Antibody mutations against a helix-turn-helix domain protein

A tyrosine sat on a strand of the target, a helix-turn-helix domain protein, with four side chains of the starting antibody Fv gathered around it. Tyrosine offers a binder both a ring to lean on and a hydroxyl for hydrogen bonding.

Target sequence: MPALPGYYTVAEAAERLGYASPSTIKNGCQAGKIPAYKVAKTWLIPEDWVLQQEKETPKGQGNRGGERKM

Starting Fv: VH: QVQLQQSGPRLVRPSQTLSLTCAISGDSVSNIRVAWSWIRQSPSRGLEWLGRTLFLLVAIDDYAVSVKSRITVNPDTSRNQFTLQLNSVTPEDTALYYCARATSSGSRPPGYFDYWGQGTLVTVSS VL: QSALTQPASVSGSPGQSITISCTGTDSDIGGLDRVSWYQQHPDKAPKVLLYEVSKRPSGVSSRFSGSKSGNTASLTISGLQAEDQADYHCSSLDLFQPSVFGGGTKLTVL

Folding the sequences together gives this model.
């Protein structure tokens, strides 16, 4: 799937955040814990969430990030 | 120059559907870099974001939790416009309604409103 | 739905500087750099003054500046002029809702 500006696929987000597998991010999208859009069969994660998670989790640590507030 | 022109009825009775249209010139409703939004304003609540439509390969919707059960925002690519439908209105839906384009710097998702329609004061009254 | 918190009113004299605050949460102002500010004169649509905290669109005076610290963003208007008398609204992207607004601030120029 070609990249959309401003959005990450699950695989791209996993790579950017240092996860060994995309399954953690995919499960978060399916559970509604990651604010993503399901378009066709692909999750699109706004870069704002990914970059915010990266800021809370220094490069190389591989963490899902901070607590959600509703 | 982008311009947003609103149209629709100004008086709606309780329990009916409020319907507004926003016609776009100088841009396309299918522009993937922006979102097309409805915002309303009342003295008691100030500005209130209601929802949007945007294209991420297909048209998708986002709605405010407060109206999510009653709202629909639809793009119309053939007429280059987008619409608001708000079902089951009450007098609390009386407000000045704006359409607006949301954009951002660079390739980021839309985040601020750079063009606004002229506003449509909608009164919900028996 | 939780709006961002702004003071209901502020006032200042011509030539002074004033600051309007906008307080949110970790999911909006605190967590993101996506705050925007709008000026609204009576019977007019809002007009964007600042976006992404401190960026000014073309044509907006450099008298308008913005910043944030923690969960609070600030709009500063320097060299206050009579035409600055208006309503001022803050907005932010939220992680879980594309936009939230403050309650608005009425600026009176004395």
């Amino acid at each position: 799937m070609p990249a959309l500006p401003g959005y990450y696929t699950v695989a791209e987000a996993a790579e950017r955040l240092g996860y060994a597998s995309p399954s953690t991010i995919k499960n978060g999208c399916q559970a509604g814990k990651i604010p993503a859009y399901k378009v066709a069969k692909t999750w699109l994660i706004p870069e704002d969430w990914v970059l915010q998670q990266e800021k809370e989790t220094p490069k190389g640590q591989g963490n899902r990030g901070g607590e959600r507030k509703m | 120059q982008v311009q947003l022109q609103q149209s629709g009825p100004r008086l709606v009775r309780p329990s009916q559907t409020l319907s507004l249209t926003c016609a776009i010139s100088g841009d396309s409703v299918s522009n993937i870099r922006v979102a097309w939004s409805w915002i309303r304003q009342s003295p008691s609540r100030g500005l209130e974001w209601l929802g949007r439509t945007l294209f991420l390969l297909v048209a998708i919707d986002d709605y405010a939790v407060s109206v999510k059960s009653r709202i629909t925002v639809n793009p119309d690519t053939s007429r280059n416009q987008f619409t608001l439908q708000l079902n089951s209105v009450t007098p609390e839906d009386t407000a000045l309604y704006y359409c607006a384009r949301a954009t951002s710097s660079g390739s980021r998702p839309p985040g601020y409103f750079d063009y606004w329609g002229q506003g449509t004061l909608v009164t919900v009254s028996s | 739905q939780s709006a961002l918190t702004q003071p209901a009113s502020v006032s200042g004299s011509p030539g002074q500087s004033i600051t309007i605050s906008c307080t949110g949460t970790d999911s909006d102002i605190g967590g993101l750099d996506r705050v925007s500010w709008y000026q609204q004169h009576p019977d007019k649509a809002p007009k964007v003054l600042l976006y992404e905290v401190s960026k000014r669109p073309s044509g907006v005076s450099s008298r308008f500046s913005g910043s944030k610290s923690g969960n609070t963003a600030s709009l500063t208007i320097s060299g206050l002029q009579a035409e600055d008398q208006a309503d001022y609204h803050c907005s932010s992207l939220d992680l879980f809702q594309p936009s939230v607004f403050g309650g608005g601030t009425k600026l009176t120029v004395l």

Antibody residues carry H: for the heavy chain or L: for the light chain, and target residues, such as that tyrosine, Tyr37, have no prefix. Numbering runs sequentially along each chain. Each candidate was compared with the parent sequence, meaning the best design at that point. The structures and binding effects, however plausible, were all computed rather than measured.

H:V58E was predicted to be unfavorable for binding the target. H:Val58, in CDR-H2, had only grazed Val39. The glutamate variant could not be placed reliably, but a charge may be unwelcome beside that nonpolar side chain.

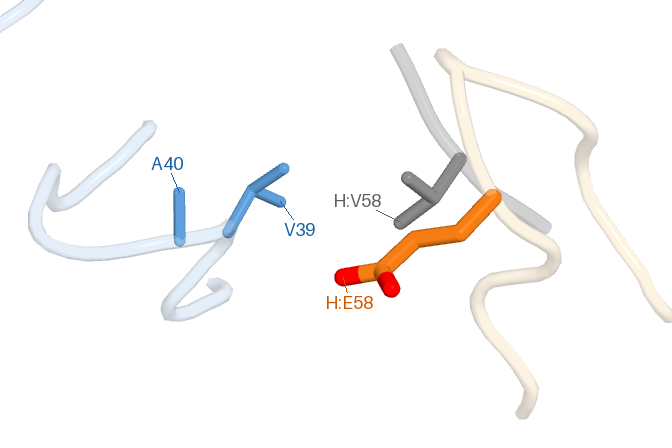
H:V58E overlaid on the parent pose near Val39 and Ala40, with the old side chain gray, the new one orange and target residues blue. Each close-up shows one of several predicted models, with close polar atoms joined by dashes; some don't hold up in repeat predictions, and the text doesn't count them.

The computed effect of H:R52W on binding was unfavorable. H:Arg52, in CDR-H2, had formed a hydrogen bond to Tyr37. No dependable pose emerged for tryptophan, whose rigid ring probably could not reproduce the reach of arginine's polar tip.

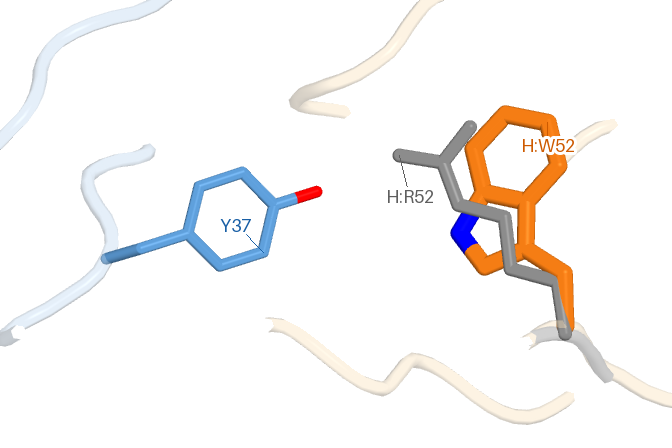
H:R52W overlaid on the parent pose beside Tyr37.

Candidate H:P109G was modelled as a poorer binder. H:Pro109, in CDR-H3, had rested against Gly6, Tyr7 and Glu47. The new arrangement was uncertain, but glycine would remove the ring behind those contacts and might loosen the loop.

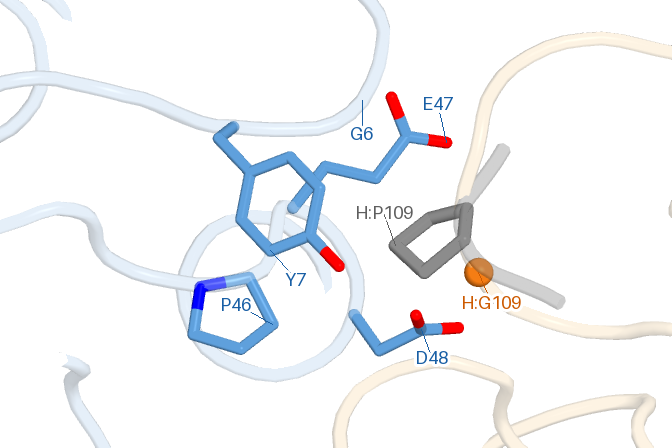
H:P109G on the parent pose, with Gly6, Tyr7 and Glu47.

With H:V58N, the predicted complex was weaker. What replaced valine's glancing contact with Val39 was unresolved. Since neutral asparagine lost ground as glutamate had, the position may need valine's nonpolar character or its branched shape.

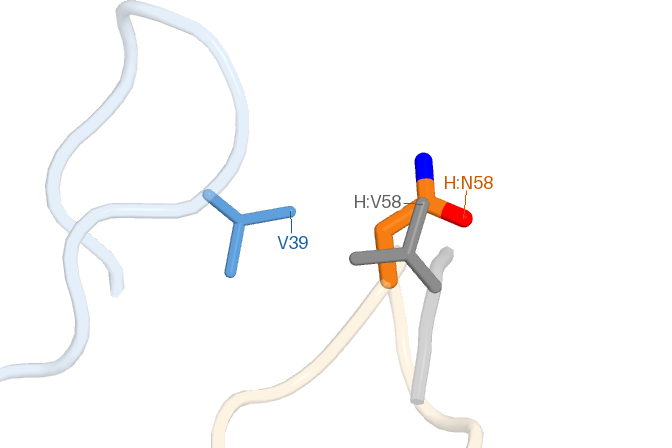
H:V58N on the parent pose beside Val39.

H:L56V was predicted to weaken binding. H:Leu56, in CDR-H2, had nestled among Leu4, Tyr7, Tyr37 and Leu44. The candidate gave no trustworthy pose, though valine, one carbon shorter, plausibly could not span this hydrophobic patch.

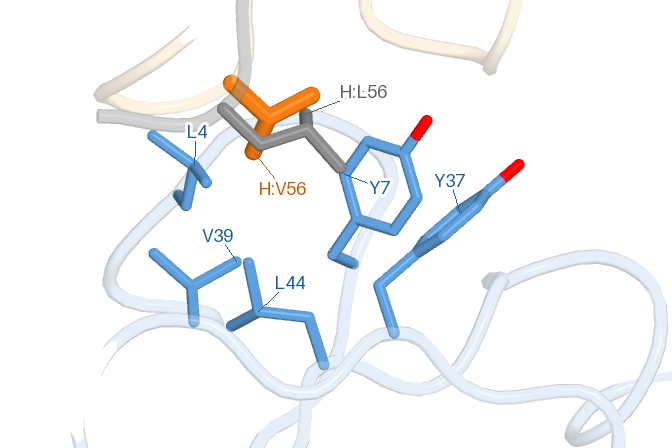
H:L56V among Leu4, Tyr7, Tyr37 and Leu44.

For H:P109Y, the binding prediction was unfavorable. Proline's fit against Gly6, Tyr7 and Glu47 gave way to an uncertain arrangement. With both a smaller and a larger residue faring worse, its compact shape or backbone constraint seemed to matter.

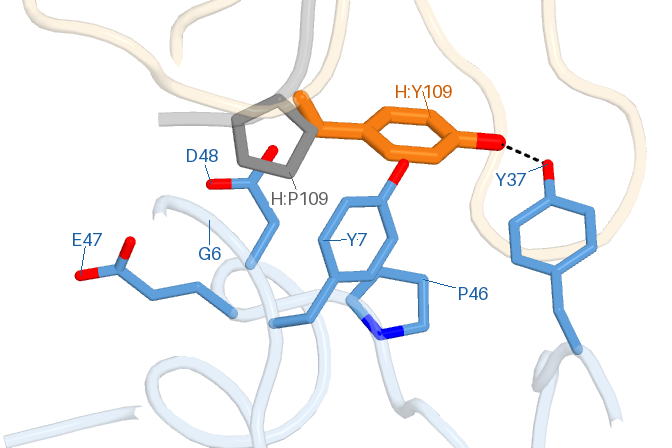
H:P109Y with Gly6, Tyr7, Pro46 and Glu47.

H:S107F had an unfavorable computed effect on binding. H:Ser107, in CDR-H3, had touched Pro5 while its backbone hydrogen-bonded to the backbone of Gly6. Phenylalanine's placement was unclear, but such a close approach may leave little room for a ring.

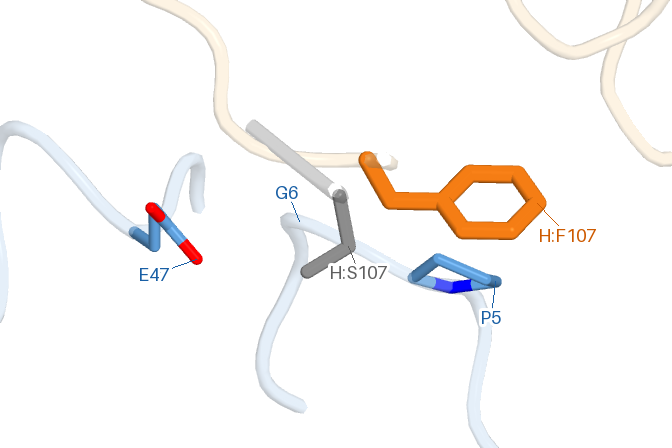
H:S107F overlaid on the parent pose near Pro5, Gly6 and Glu47.

Candidate L:L32Y was modelled as an improved binder and became the parent sequence. In CDR-L1, L:Leu32 had contacted Asp48, and tyrosine kept that contact while reaching Gln52, one helical turn along. Its longer, polar-tipped side chain probably suited this polar face of the helix. Elsewhere, L:Leu95 gained a contact with Pro35.

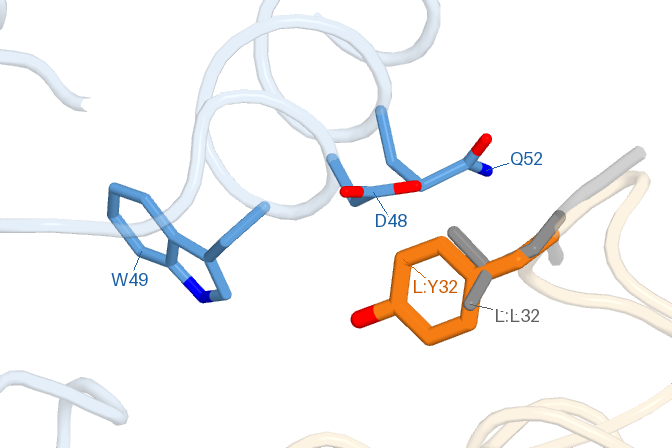
L:L32Y beside Asp48, Trp49 and Gln52.

When H:I60V was introduced, the predicted complex was tighter, and the mutation was carried forward. In the parent sequence, H:Ile60 of CDR-H2 lay against Tyr37 and Val39, whereas valine touched only Tyr37. Losing a contact does not explain the gain, although the smaller residue may have eased crowding.

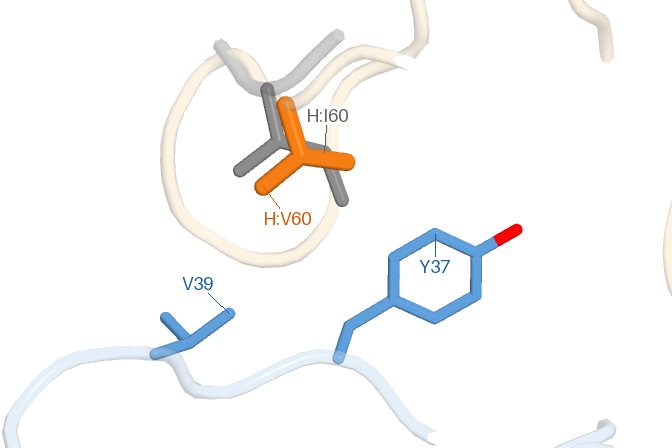
H:I60V beside Tyr37 and Val39.

H:R52V was predicted to weaken binding greatly. No reliable pose was found, but a valine side chain cannot supply arginine's hydrogen bond to Tyr37. Together with the tryptophan result, this suggested a need for a long, flexible hydrogen-bond donor.

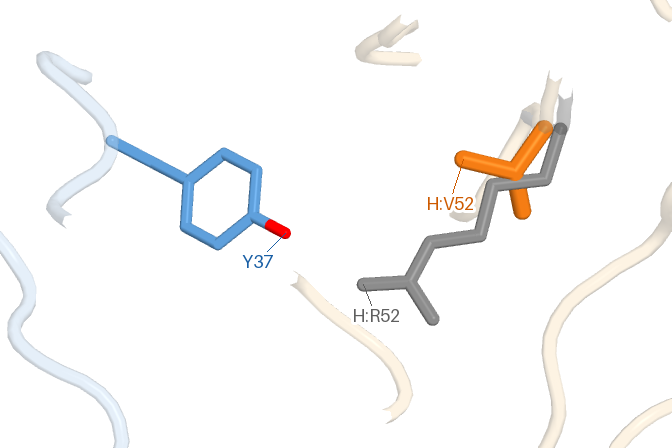
H:R52V overlaid on the parent pose next to Tyr37.

H:L56I came out as unfavorable for predicted binding. Leucine had contacted Leu4, Tyr7 and Tyr37 in the parent sequence, and isoleucine kept the tyrosines but lost Leu4. Like valine, isoleucine branches next to the backbone, so leucine's more distant branch may fit this patch better.

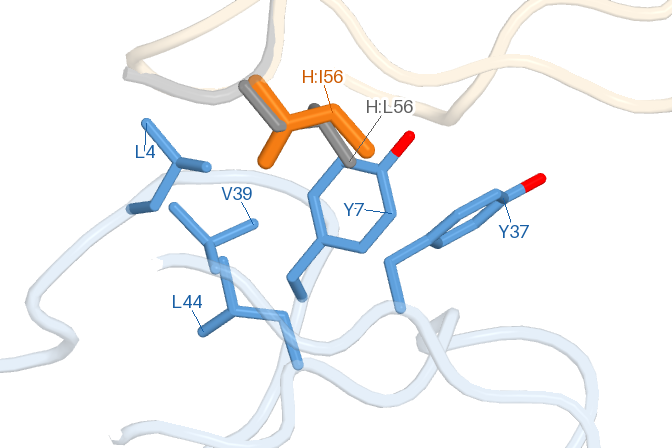
H:L56I among Leu4, Tyr7, Tyr37 and Leu44.

The computed effect of H:P110S on binding was strongly unfavorable. H:Pro110 had only brushed Tyr7, and the serine variant could not be positioned with confidence. So faint a contact cannot account for the loss, and proline may instead have held CDR-H3 in shape.

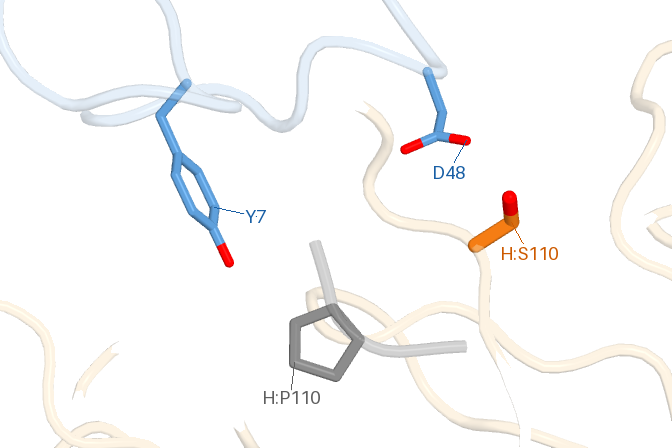
H:P110S on the parent pose, with Tyr7 and Asp48.

Candidate L:G31L was modelled as a much poorer binder. L:Gly31, in CDR-L1, had scarcely reached Gln52, while leucine pressed against it. Elsewhere, H:Leu57 regained its contact with Leu4 and H:Ser107 its backbone hydrogen bond to Gly6, but L:Leu93 lost Asp48. These mostly added contacts leave the large drop unexplained. Perhaps the loop needed a backbone conformation that glycine adopts more easily.

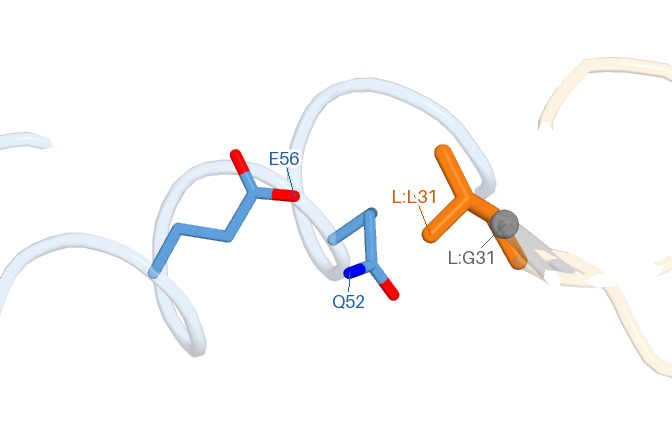
L:G31L near Gln52 and Glu56.

With L:Y32S, the predicted complex was far weaker. Tyrosine had covered Asp48 and Gln52, while serine merely skimmed Lys55. L:Leu95 also lost Pro35 and Asp48, and L:Phe96 lost Ile34. A new salt bridge from H:Arg108 to Asp48 and a backbone hydrogen bond from L:Asp26 to Gln52 did not compensate. Tyrosine's advantage over both leucine and serine suggested that a long, broad side chain helped seat the light chain.

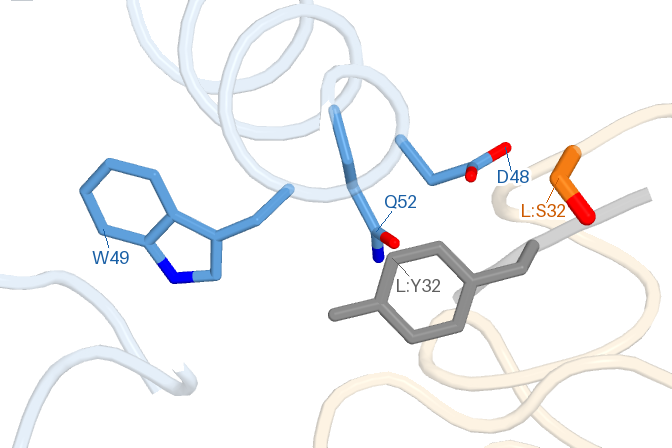
L:Y32S beside Asp48, Trp49 and Gln52.

L:L95T was predicted to strengthen binding and was kept. L:Leu95, in CDR-L3, had contacted Pro35, Pro46, Asp48 and Trp49. Threonine retained only Pro35, and L:Phe96 lost Ile34. The contacts offer no clear reason for the gain, though a smaller, polar residue might sit more comfortably near the charged Asp48.

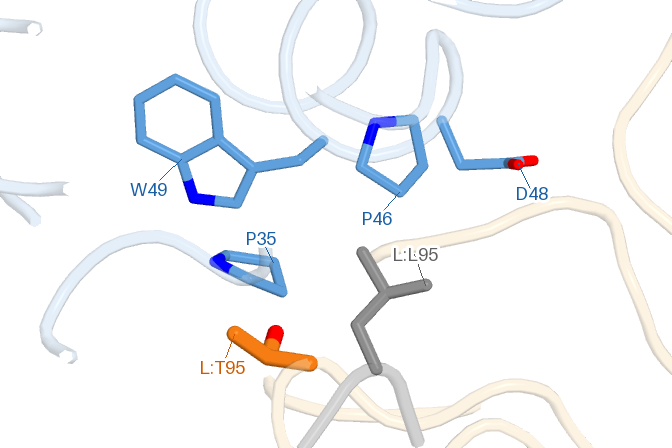
L:L95T with Pro35, Pro46, Asp48 and Trp49.

The best design overall combined L:L32Y, H:I60V and L:L95T. It ranked far above the start in predicted binding, and its interface was modelled with moderate confidence.

Final Fv: VH: QVQLQQSGPRLVRPSQTLSLTCAISGDSVSNIRVAWSWIRQSPSRGLEWLGRTLFLLVAVDDYAVSVKSRITVNPDTSRNQFTLQLNSVTPEDTALYYCARATSSGSRPPGYFDYWGQGTLVTVSS VL: QSALTQPASVSGSPGQSITISCTGTDSDIGGYDRVSWYQQHPDKAPKVLLYEVSKRPSGVSSRFSGSKSGNTASLTISGLQAEDQADYHCSSLDTFQPSVFGGGTKLTVL

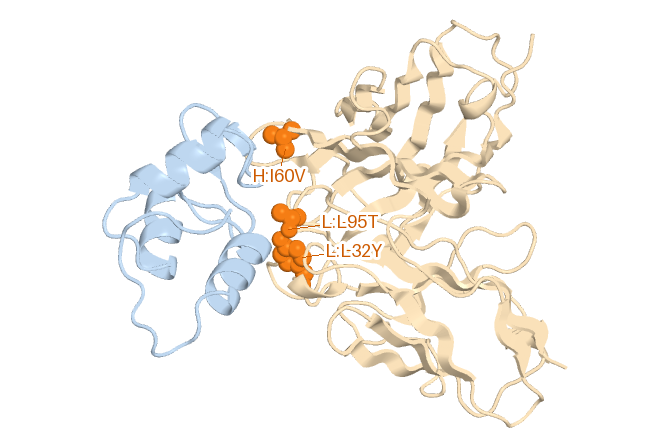
The whole final complex, with the target pale blue, the binder pale orange and side chains that differ from the start shown as orange spheres.

Around Tyr37, the predictions favored a long hydrogen-bond donor at H:Arg52, leucine's particular shape at H:Leu56 and small nonpolar side chains at H:Val58 and H:Val60. Along the target's Pro5 to Tyr7 loop, they favored a small residue at H:Ser107 and the rigid pair H:Pro109 and H:Pro110. On the light chain, they preferred aromatic L:Tyr32 across Asp48 and Gln52, L:Gly31 beside it, and compact L:Thr95 against Pro35.

The modelled interface also included salt bridges from H:Arg108 to Glu47 and from L:Arg34 to Asp48, a hydrogen bond from H:Asp62 to Tyr37, and packing by H:Leu57 and L:Leu93, though none of these positions was varied.

The predictions argued against polar replacements for H:Val58, beta-branched ones for H:Leu56, added bulk at H:Ser107 or L:Gly31, shrinking L:Tyr32, and giving up H:Arg52 or either CDR-H3 proline. Fit appeared to matter more than the amount of contact, since two of the retained mutations touched less of the target than the residues they replaced.